Client: The target is a transmembrane secretion effector from Bacillaceae, possibly just one domain of it, and the binder is an antibody Fv.

Target sequence: MTQALDVFIEYKIHEKYVKPYEESMKKIKERVQEVGASDFEWYEAADQPNLYVEMFKVKDYAAYEKIKSLRQDESESLTKDFAAYVAGGSSKVHCWAFKRKMI

Starting design: VH: EVQLVESGGGLVQPGRSLRLSCAASGFTFSKNEMNWVRQAPGKGLEWVSGIPPTGTLISYADSVQGRFTISRDNGKNSLYLQMNSLRAEDTALYFCAKRNNDEDSPDSLDVWGQGTMVTVSS VL: QSELTQPRSVSGSPGQSVTISCTGSSSNIGLGYSVHWYQQHPGKAPKLLISGNTNRPSGVPDRFSGSKSGNTASLTISGLQAEDEADYYCQSYDYELTITVFGTGTDVTVL

Predicted starting complex, target first:
């Protein structure tokens, strides 16, 4: 499979950590781009407080798996604080990869 | 059973130091933010400090900033408060409290110890 | 001064309802931060009563309910019982000061 995948990462942030979480997003973006993410976009839910979504593309499933492992690994130095920001911890960092369909 | 047990309180002169400890059991200590909350005799609750699981992003109430240091040892399931330059207004019952890490109710303090009394008096 | 304002005391007869207000500012409750409530009997540690504005932890009777609107949260005790005589504290977070804040506390008396 050589089709690019659309990746979505969804999580809730503890209210008290919203500010430092948002300040960390530049570093998070840079880290996932180093592993193969492109077209990175970052959203806050309009109708659910403190719910965030990251969206980006990867070239293949292997790149997706590497990013998923990185984002859910509480022992990684960059993601150490990120896991503390997330309500429910790393197990509540929800990752999906989608194949784009044509209309 | 989730438990928090504080120790290290006592009577101390102004300007001296004390170190409080809190022993935790019955939950994954290394995944939870821990907090110190104090209550002066006959007064309300005052948040003192909190420390995330990672030991980073530490915060303090203005009244203790620069004098108190919160720390944790995840290997020993223990939380600490080093209190330097103690003042009479630091006299209080000091509680250890665990912040809820549940996705539905983040940021509440869901488990409390019984407290350890610190009296700062000449 | 990062305190949430509560009435000093409220009272009611057994079976009545009482409501405790908790008023903050645009940097805490008014910004949308959740409010939690704690019950403290004399000589005891505080106990979580309401979390996330409205959620009752397991074991908390359904006569306790919370709500939030604007800068103000409310705790209502319906069907007041003698064991409800205690101090009650609200708690939220202040964005500008980056600290956890408690309310001033309310002494509930059952007449």
């Amino acid at each position: 499979m050589t089709q690019a995948l659309d990746v979505f990462i969804e999580y809730k942030i503890h209210e008290k950590y919203v500010k430092p979480y948002e300040e960390s997003m530049k570093k998070i973006k840079e880290r996932v781009q180093e592993v193969g993410a492109s077209d990175f976009e970052w959203y806050e839910a309009a109708d659910q407080p403190n719910l965030y979504v990251e969206m980006f593309k990867v070239k293949d499933y292997a790149a997706y798996e590497k990013i998923k492992s990185l984002r859910q690994d509480e022992s990684e130095s960059l993601t150490k604080d990120f896991a503390a920001y997330v309500a429910g911890g790393s197990s509540k960092v929800h990752c999906w990869a989608f194949k784009r369909k044509m209309i | 059973e989730v438990q928090l047990v504080e120790s290290g309180g006592g009577l101390v002169q102004p300007g001296r130091s004390l170190r409080l400890s809190c022993a935790a059991s019955g939950f994954t200590f290394s995944k939870n933010e821990m907090n110190w909350v104090r209550q002066a005799p006959g007064k309300g609750l005052e948040w003192v400090s909190g420390i995330p699981p990672t030991g980073t992003l530490i915060s303090y109430a203005d009244s203790v900033q620069g004098r108190f240091t919160i720390s944790r040892d995840n290997g020993k399931n223990s939380l600490y408060l080093q209190m330097n330059s103690l003042r009479a207004e630091d006299t209080a019952l000091y509680f250890c409290a665990k912040r809820n890490n549940d996705e539905d109710s983040p940021d509440s303090l869901d488990v409390w110890g019984q407290g350890t009394m610190v009296t700062v008096s000449s | 001064q990062s305190e949430l304002t509560q009435p000093r005391s409220v009272s009611g007869s057994p079976g009545q309802s009482v409501t405790i207000s908790c008023t903050g500012s645009s940097s805490n409750i008014g910004l949308g931060y959740s409010v939690h409530w704690y019950q403290q009997h004399p000589g005891k540690a505080p106990k979580l009563l309401i979390s996330g504005n409205t959620n009752r932890p397991s074991g908390v009777p359904d006569r306790f309910s919370g709500s939030k609107s604007g800068n103000t949260a409310s705790l209502t005790i319906s069907g007041l019982q003698a064991e409800d005589e205690a101090d009650y504290y609200c708690q939220s977070y202040d964005y500008e000061l980056t600290i956890t804040v408690f309310g001033t506390g309310t002494d509930v008396t059952v007449l």

What is the site like?

Consultant: It centres on two stretches of helix and loop, His14 to Pro20 and Lys80 to Lys92. Numbering is sequential along each chain. Antibody residues carry HC or LC, for heavy or light chain, and unmarked residues are the target's. Every structure and binding effect we discuss is computed, not measured.

Client: The first round is HC Leu57Lys/LC Tyr33Leu. HC Leu57 rests against Asp81 and Tyr85, and LC Tyr33 against Glu15. Is the variant predicted to bind less well than the start?

Consultant: No, about as well. The lysine keeps Tyr85 and the leucine keeps Glu15, which may suffice. Only improvements carry forward, so the start remains the running best.

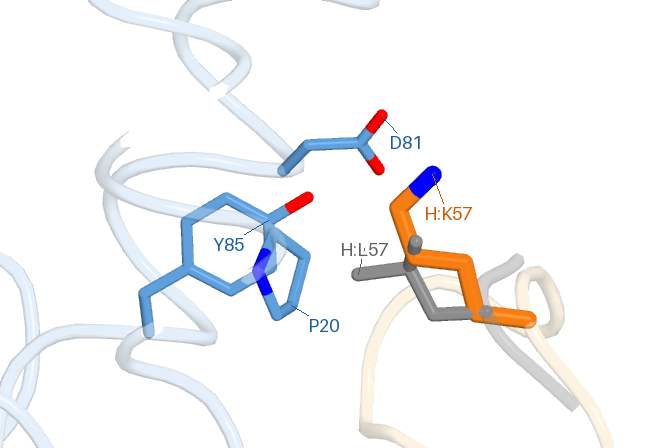
HC Leu57Lys near Pro20, Asp81 and Tyr85, with the old side chain gray, the new one orange and target residues blue. Only one of the repeated predictions is pictured each time, with dashes for its possible hydrogen bonds; some don't hold up in repeat predictions, and the text doesn't count them.

Client: HC Glu103 touches Lys92, and LC Ser34 hydrogen-bonds to Glu15 through backbone and side chain. What happens to predicted binding with HC Glu103Trp/LC Ser34Phe?

Consultant: It weakens. No reliable pose emerges, so crowding by the large rings is only a guess.

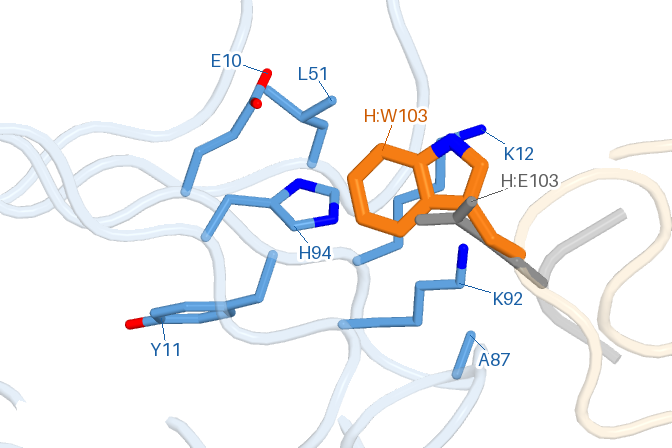
HC Glu103Trp near Lys12, Ala87 and Lys92.

Client: HC Asp107 hydrogen-bonds to His14 and the backbone of Glu15, LC Ser34's partner. Good or bad for predicted binding: HC Asp107Arg/LC Ser34His?

Consultant: Very bad. The new geometry is uncertain, but two larger side chains may disrupt the hydrogen bonds around Glu15.

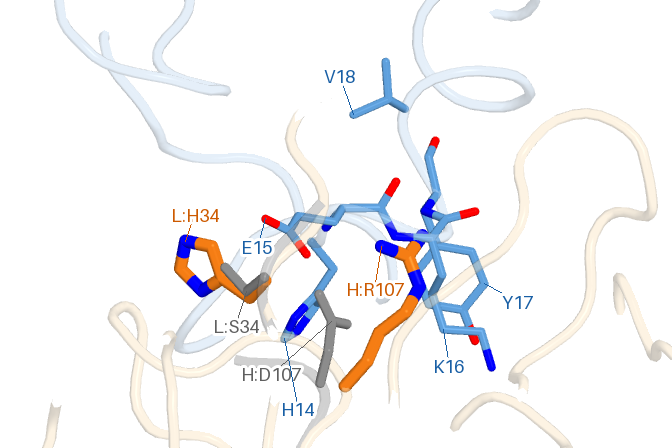
HC Asp107Arg/LC Ser34His laid onto the earlier design's pose, near His14, Glu15 and Lys16.

Client: HC Asn35 grazes Lys16, while LC Ser34 holds Glu15. Is modelled binding tighter or looser after HC Asn35Gln/LC Ser34Arg?

Consultant: Looser, with no trustworthy pose. All three pairs replacing LC Ser34 lose, suggesting that its small hydroxyl side chain suits Glu15, though none isolates it.

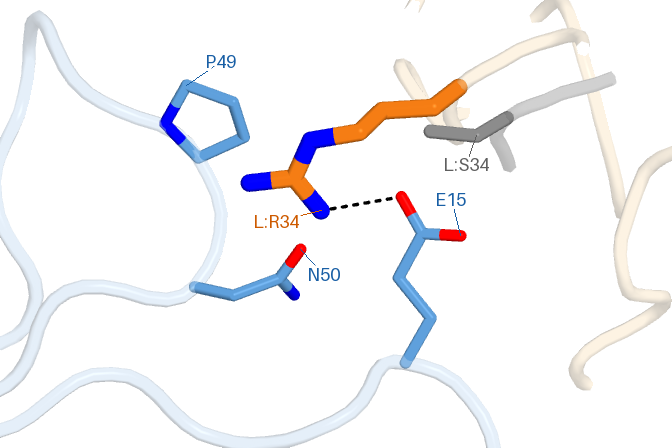
LC Ser34Arg near Glu15, Pro49 and Asn50.

Client: LC Tyr93 lies against Lys16 and hydrogen-bonds to its backbone. Is LC Tyr93Phe expected to bind less well than the running best?

Consultant: No, just as well. The ring still meets Lys16, and HC Glu103 gains a salt bridge to Lys92. The hydroxyl looks dispensable.

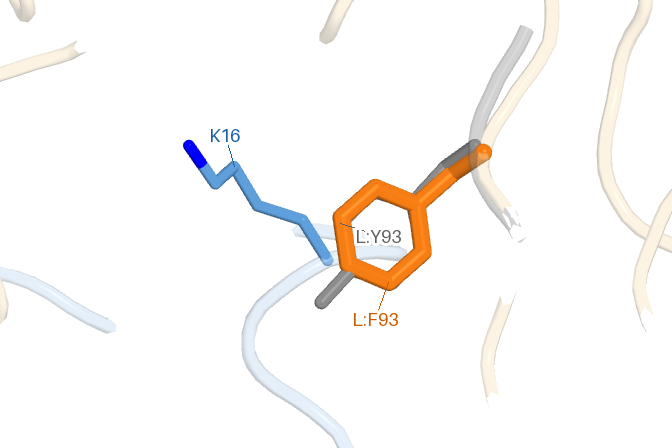
LC Tyr93Phe beside Lys16.

Client: HC Pro106 sits against Ala87. What happens to computed binding if we go with HC Pro106Tyr?

Consultant: Nothing really. The tyrosine finds no lasting partner, so the proline's contact probably contributes little.

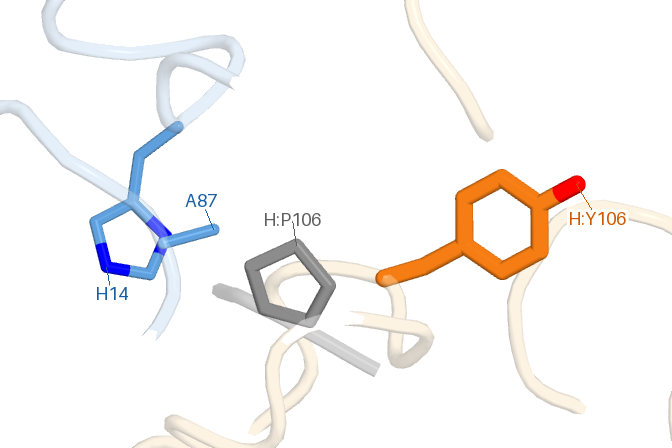
HC Pro106Tyr near His14 and Ala87.

Client: HC Pro52 only brushes Tyr17 and Ala84, and HC Thr56 hydrogen-bonds to Asp81. Good or bad for modelled binding: HC Pro52Ile/HC Thr56Ser?

Consultant: Good, and both join the running best. Isoleucine nestles against Tyr17 and Ala84, while serine keeps the Asp81 bond. Better hydrophobic filling is plausible, but the mutations come together, and several other contacts shift.

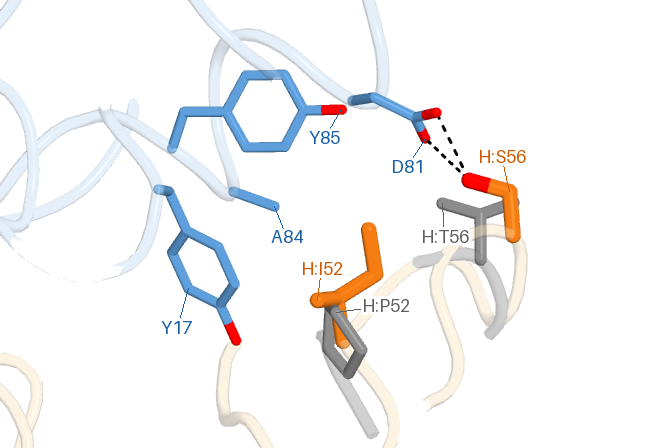
HC Pro52Ile/HC Thr56Ser near Tyr17, Asp81 and Ala84.

Client: HC Leu57 now leans on Tyr17 and Pro20, and LC Tyr33 still on Glu15. Tighter or looser predicted binding after HC Leu57Gly/LC Tyr33Lys?

Consultant: Far looser, without a dependable pose. The tolerated first round kept a long side chain at HC 57 and a hydrophobic one at LC 33, so lost packing may be responsible.

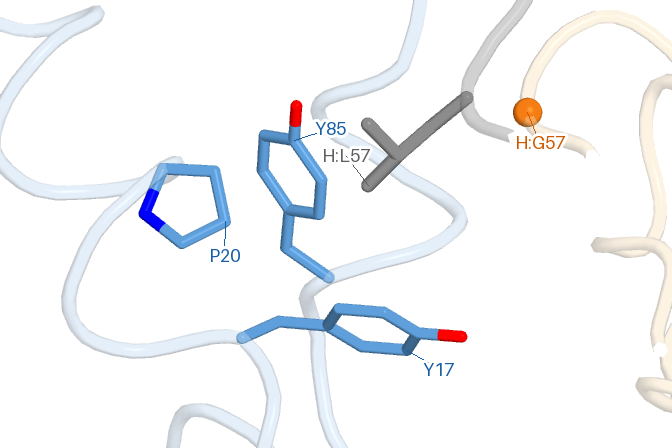
HC Leu57Gly near Tyr17, Pro20 and Tyr85.

Client: HC Glu103 contacts Ala87 and Lys92. Is HC Glu103Gln predicted to bind less well than the running best?

Consultant: No, about equally. Glutamine keeps both contacts and hydrogen-bonds to Ala87's backbone, so the negative charge seems optional.

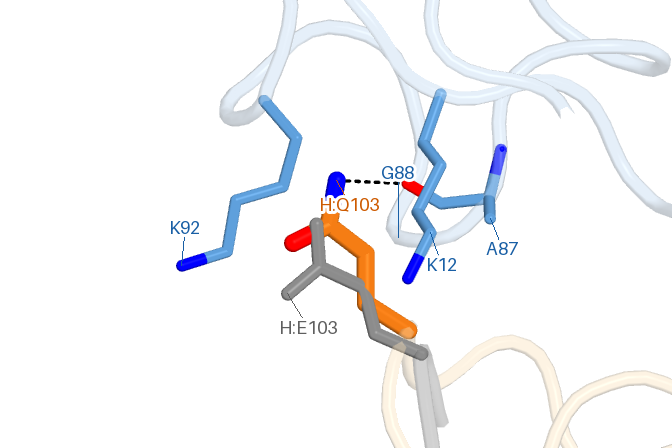
HC Glu103Gln near Ala87, Gly88 and Lys92.

Client: HC Thr54 touches Lys80, and both it and HC Ser56 hydrogen-bond to Asp81. What does HC Thr54Gly/HC Ser56Thr do to predicted binding?

Consultant: It gets weaker. The restored threonine still bonds to Asp81, but glycine cannot, and it scarcely reaches Lys80. That missing side chain is the likelier cause.

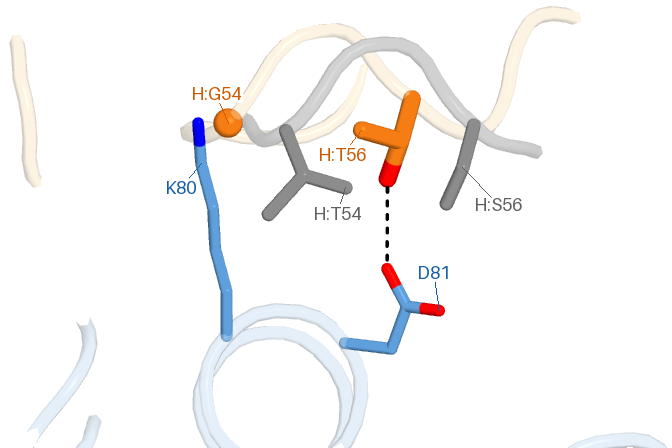
HC Thr54Gly/HC Ser56Thr beside Lys80 and Asp81.

Client: HC Arg99 touches and hydrogen-bonds to His14, close to Lys16. Good or bad for computed binding: HC Arg99Met?

Consultant: Good, and it carries forward. Methionine fits against His14, Lys16 and Tyr17, while HC Asn101 gains hydrogen bonds to His14 and Gly88. It probably removes repulsion from positively charged Lys16 while remaining long enough to pack.

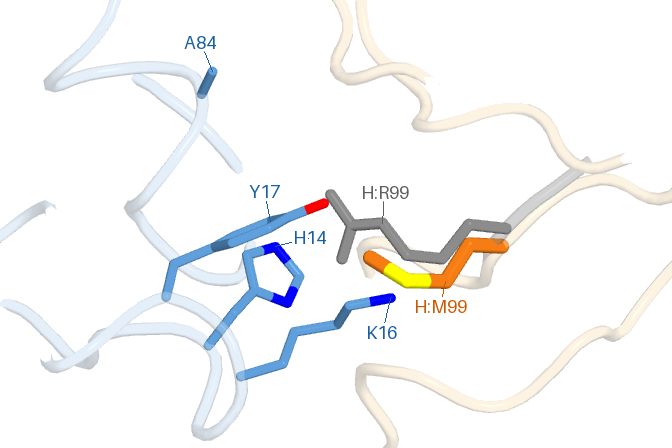
HC Arg99Met near His14, Lys16 and Tyr17.

Client: LC Thr98 has no stable target contact, and LC Thr100 just skims Lys16. Tighter or looser in the predictions after LC Thr98Asp/LC Thr100Asp?

Consultant: Tighter, so both enter the running best. LC Asp98 forms a salt bridge with Lys19, and LC Asp100 with Lys16. Negative charge appears to complement these lysines.

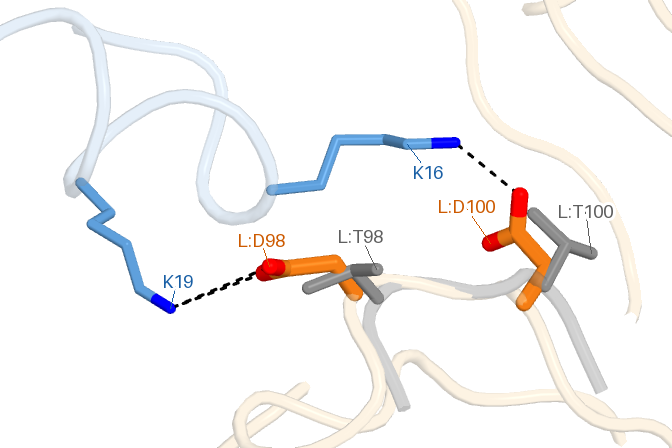
LC Thr98Asp/LC Thr100Asp near Lys16 and Lys19.

Client: LC Asp98 now pairs with Lys19. Is the reversal LC Asp98Thr expected to bind less well?

Consultant: No, just as well, although that bridge disappears. This points to LC Asp100 as the main source of the previous gain. The running best retains both aspartates.

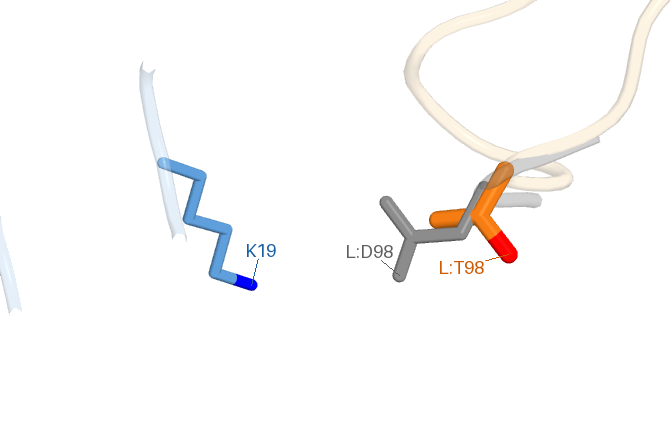
LC Asp98Thr near Lys19.

Client: HC Asn101 hydrogen-bonds to His14 and Gly88's backbone, and LC Tyr93 rests on Lys16. What happens to modelled binding with HC Asn101Arg/LC Tyr93Ser?

Consultant: It weakens sharply. Arginine keeps the backbone bonds but loses the His14 bond and the packing against Gly88, while serine hardly reaches Lys16. Either mutation, or both, could be responsible.

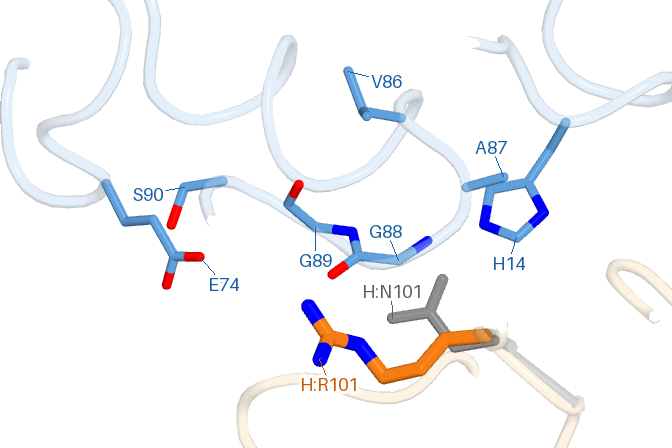
HC Asn101Arg near His14, Ala87 and Gly88.

Client: HC Glu33 makes a salt bridge with Lys16 and a hydrogen bond to Tyr17. Good or bad for predicted binding: HC Glu33Thr?

Consultant: Neither. Threonine keeps the Tyr17 bond, though this salt bridge goes, as does LC Asp98's to Lys19. Perhaps LC Asp100 gives Lys16 enough countercharge.

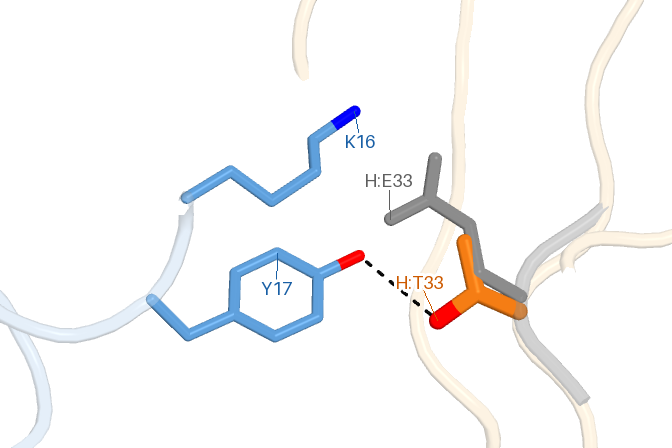
HC Glu33Thr beside Lys16 and Tyr17.

Client: HC Thr54 meets Lys80 and Asp81, and LC Tyr95 lies against Lys19. Tighter or looser computed binding after HC Thr54Ser/LC Tyr95Phe?

Consultant: Looser. Both replacements keep those contacts. LC Asp98 loses its bridge, but that loss is tolerated elsewhere, so the contacts don't explain this result.

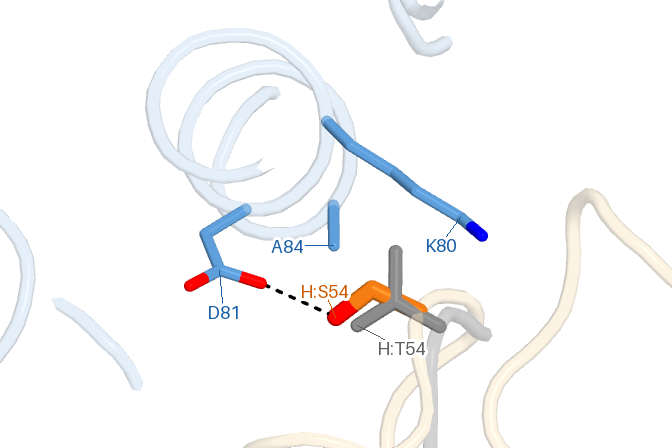
HC Thr54Ser near Lys80, Asp81 and Ala84.

Client: With HC Thr54 touching Lys80 and bonded to Asp81, is HC Thr54Gly alone predicted to bind less well than the running best?

Consultant: Yes, less well. Glycine loses the Asp81 bond and most contact with Lys80, and HC Met99 slips off Tyr17. Threonine probably anchors this loop to the target's helix, consistent with both earlier losses involving it.

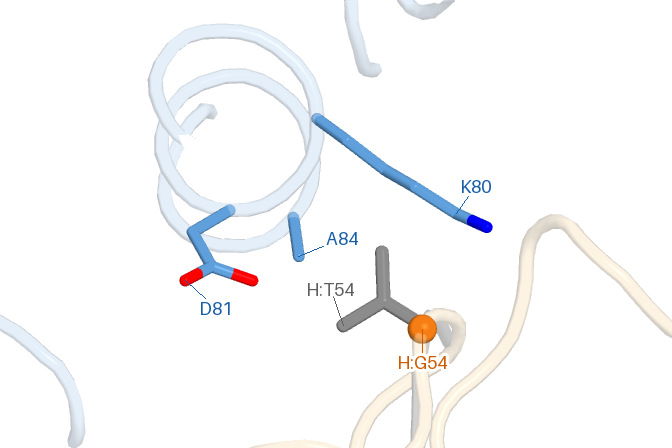
HC Thr54Gly near Lys80, Asp81 and Ala84.

Client: The ring of LC Tyr93 lies along Lys16. What happens to predicted binding if we go with LC Tyr93Arg?

Consultant: It gets weaker. Arginine still touches Lys16 but brings like charges together, and LC Asp98's bridge is lost. Given the phenylalanine and serine variants, an uncharged ring seems best suited here.

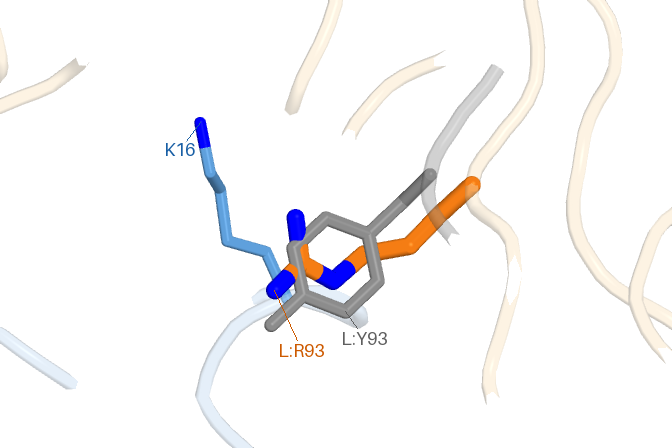
LC Tyr93Arg beside Lys16.

Client: Which design is best overall?

Consultant: The one carrying HC Pro52Ile/HC Thr56Ser/HC Arg99Met/LC Thr98Asp/LC Thr100Asp. It is predicted to bind far better than the start, and its interface is confidently modelled.

Final design: VH: EVQLVESGGGLVQPGRSLRLSCAASGFTFSKNEMNWVRQAPGKGLEWVSGIIPTGSLISYADSVQGRFTISRDNGKNSLYLQMNSLRAEDTALYFCAKMNNDEDSPDSLDVWGQGTMVTVSS VL: QSELTQPRSVSGSPGQSVTISCTGSSSNIGLGYSVHWYQQHPGKAPKLLISGNTNRPSGVPDRFSGSKSGNTASLTISGLQAEDEADYYCQSYDYELDIDVFGTGTDVTVL

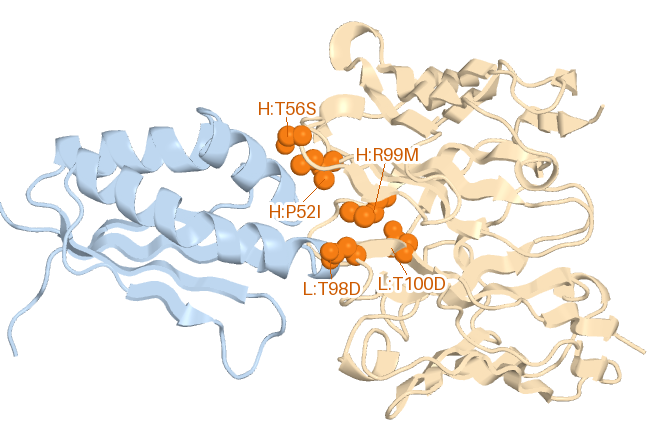
The final complex, with the target pale blue, the binder pale orange and side chains differing from the start as orange spheres.

Client: So what does this target want from a binder?

Consultant: The predictions favor surrounding Lys16 with negative charge and uncharged packing: aspartate at LC 100, methionine at HC 99 and an aromatic ring at LC 93. They also favor threonine at HC 54, facing Lys80 and Asp81.

Paired mutations give less certain support to a hydrophobic side chain at HC 52 against Tyr17, a small hydroxyl at HC 56 and some bulk at HC 57. They likewise support keeping the compact hydrogen-bonders HC Asn101, HC Asp107 and LC Ser34 around His14, Glu15 and Gly88.

Not every salt bridge counts, since the acids at HC 33, HC 103 and LC 98 can each be replaced with little predicted change. The predictions argue against positive charge beside Lys16, glycine where a side chain packs and, more tentatively, large residues at LC 34.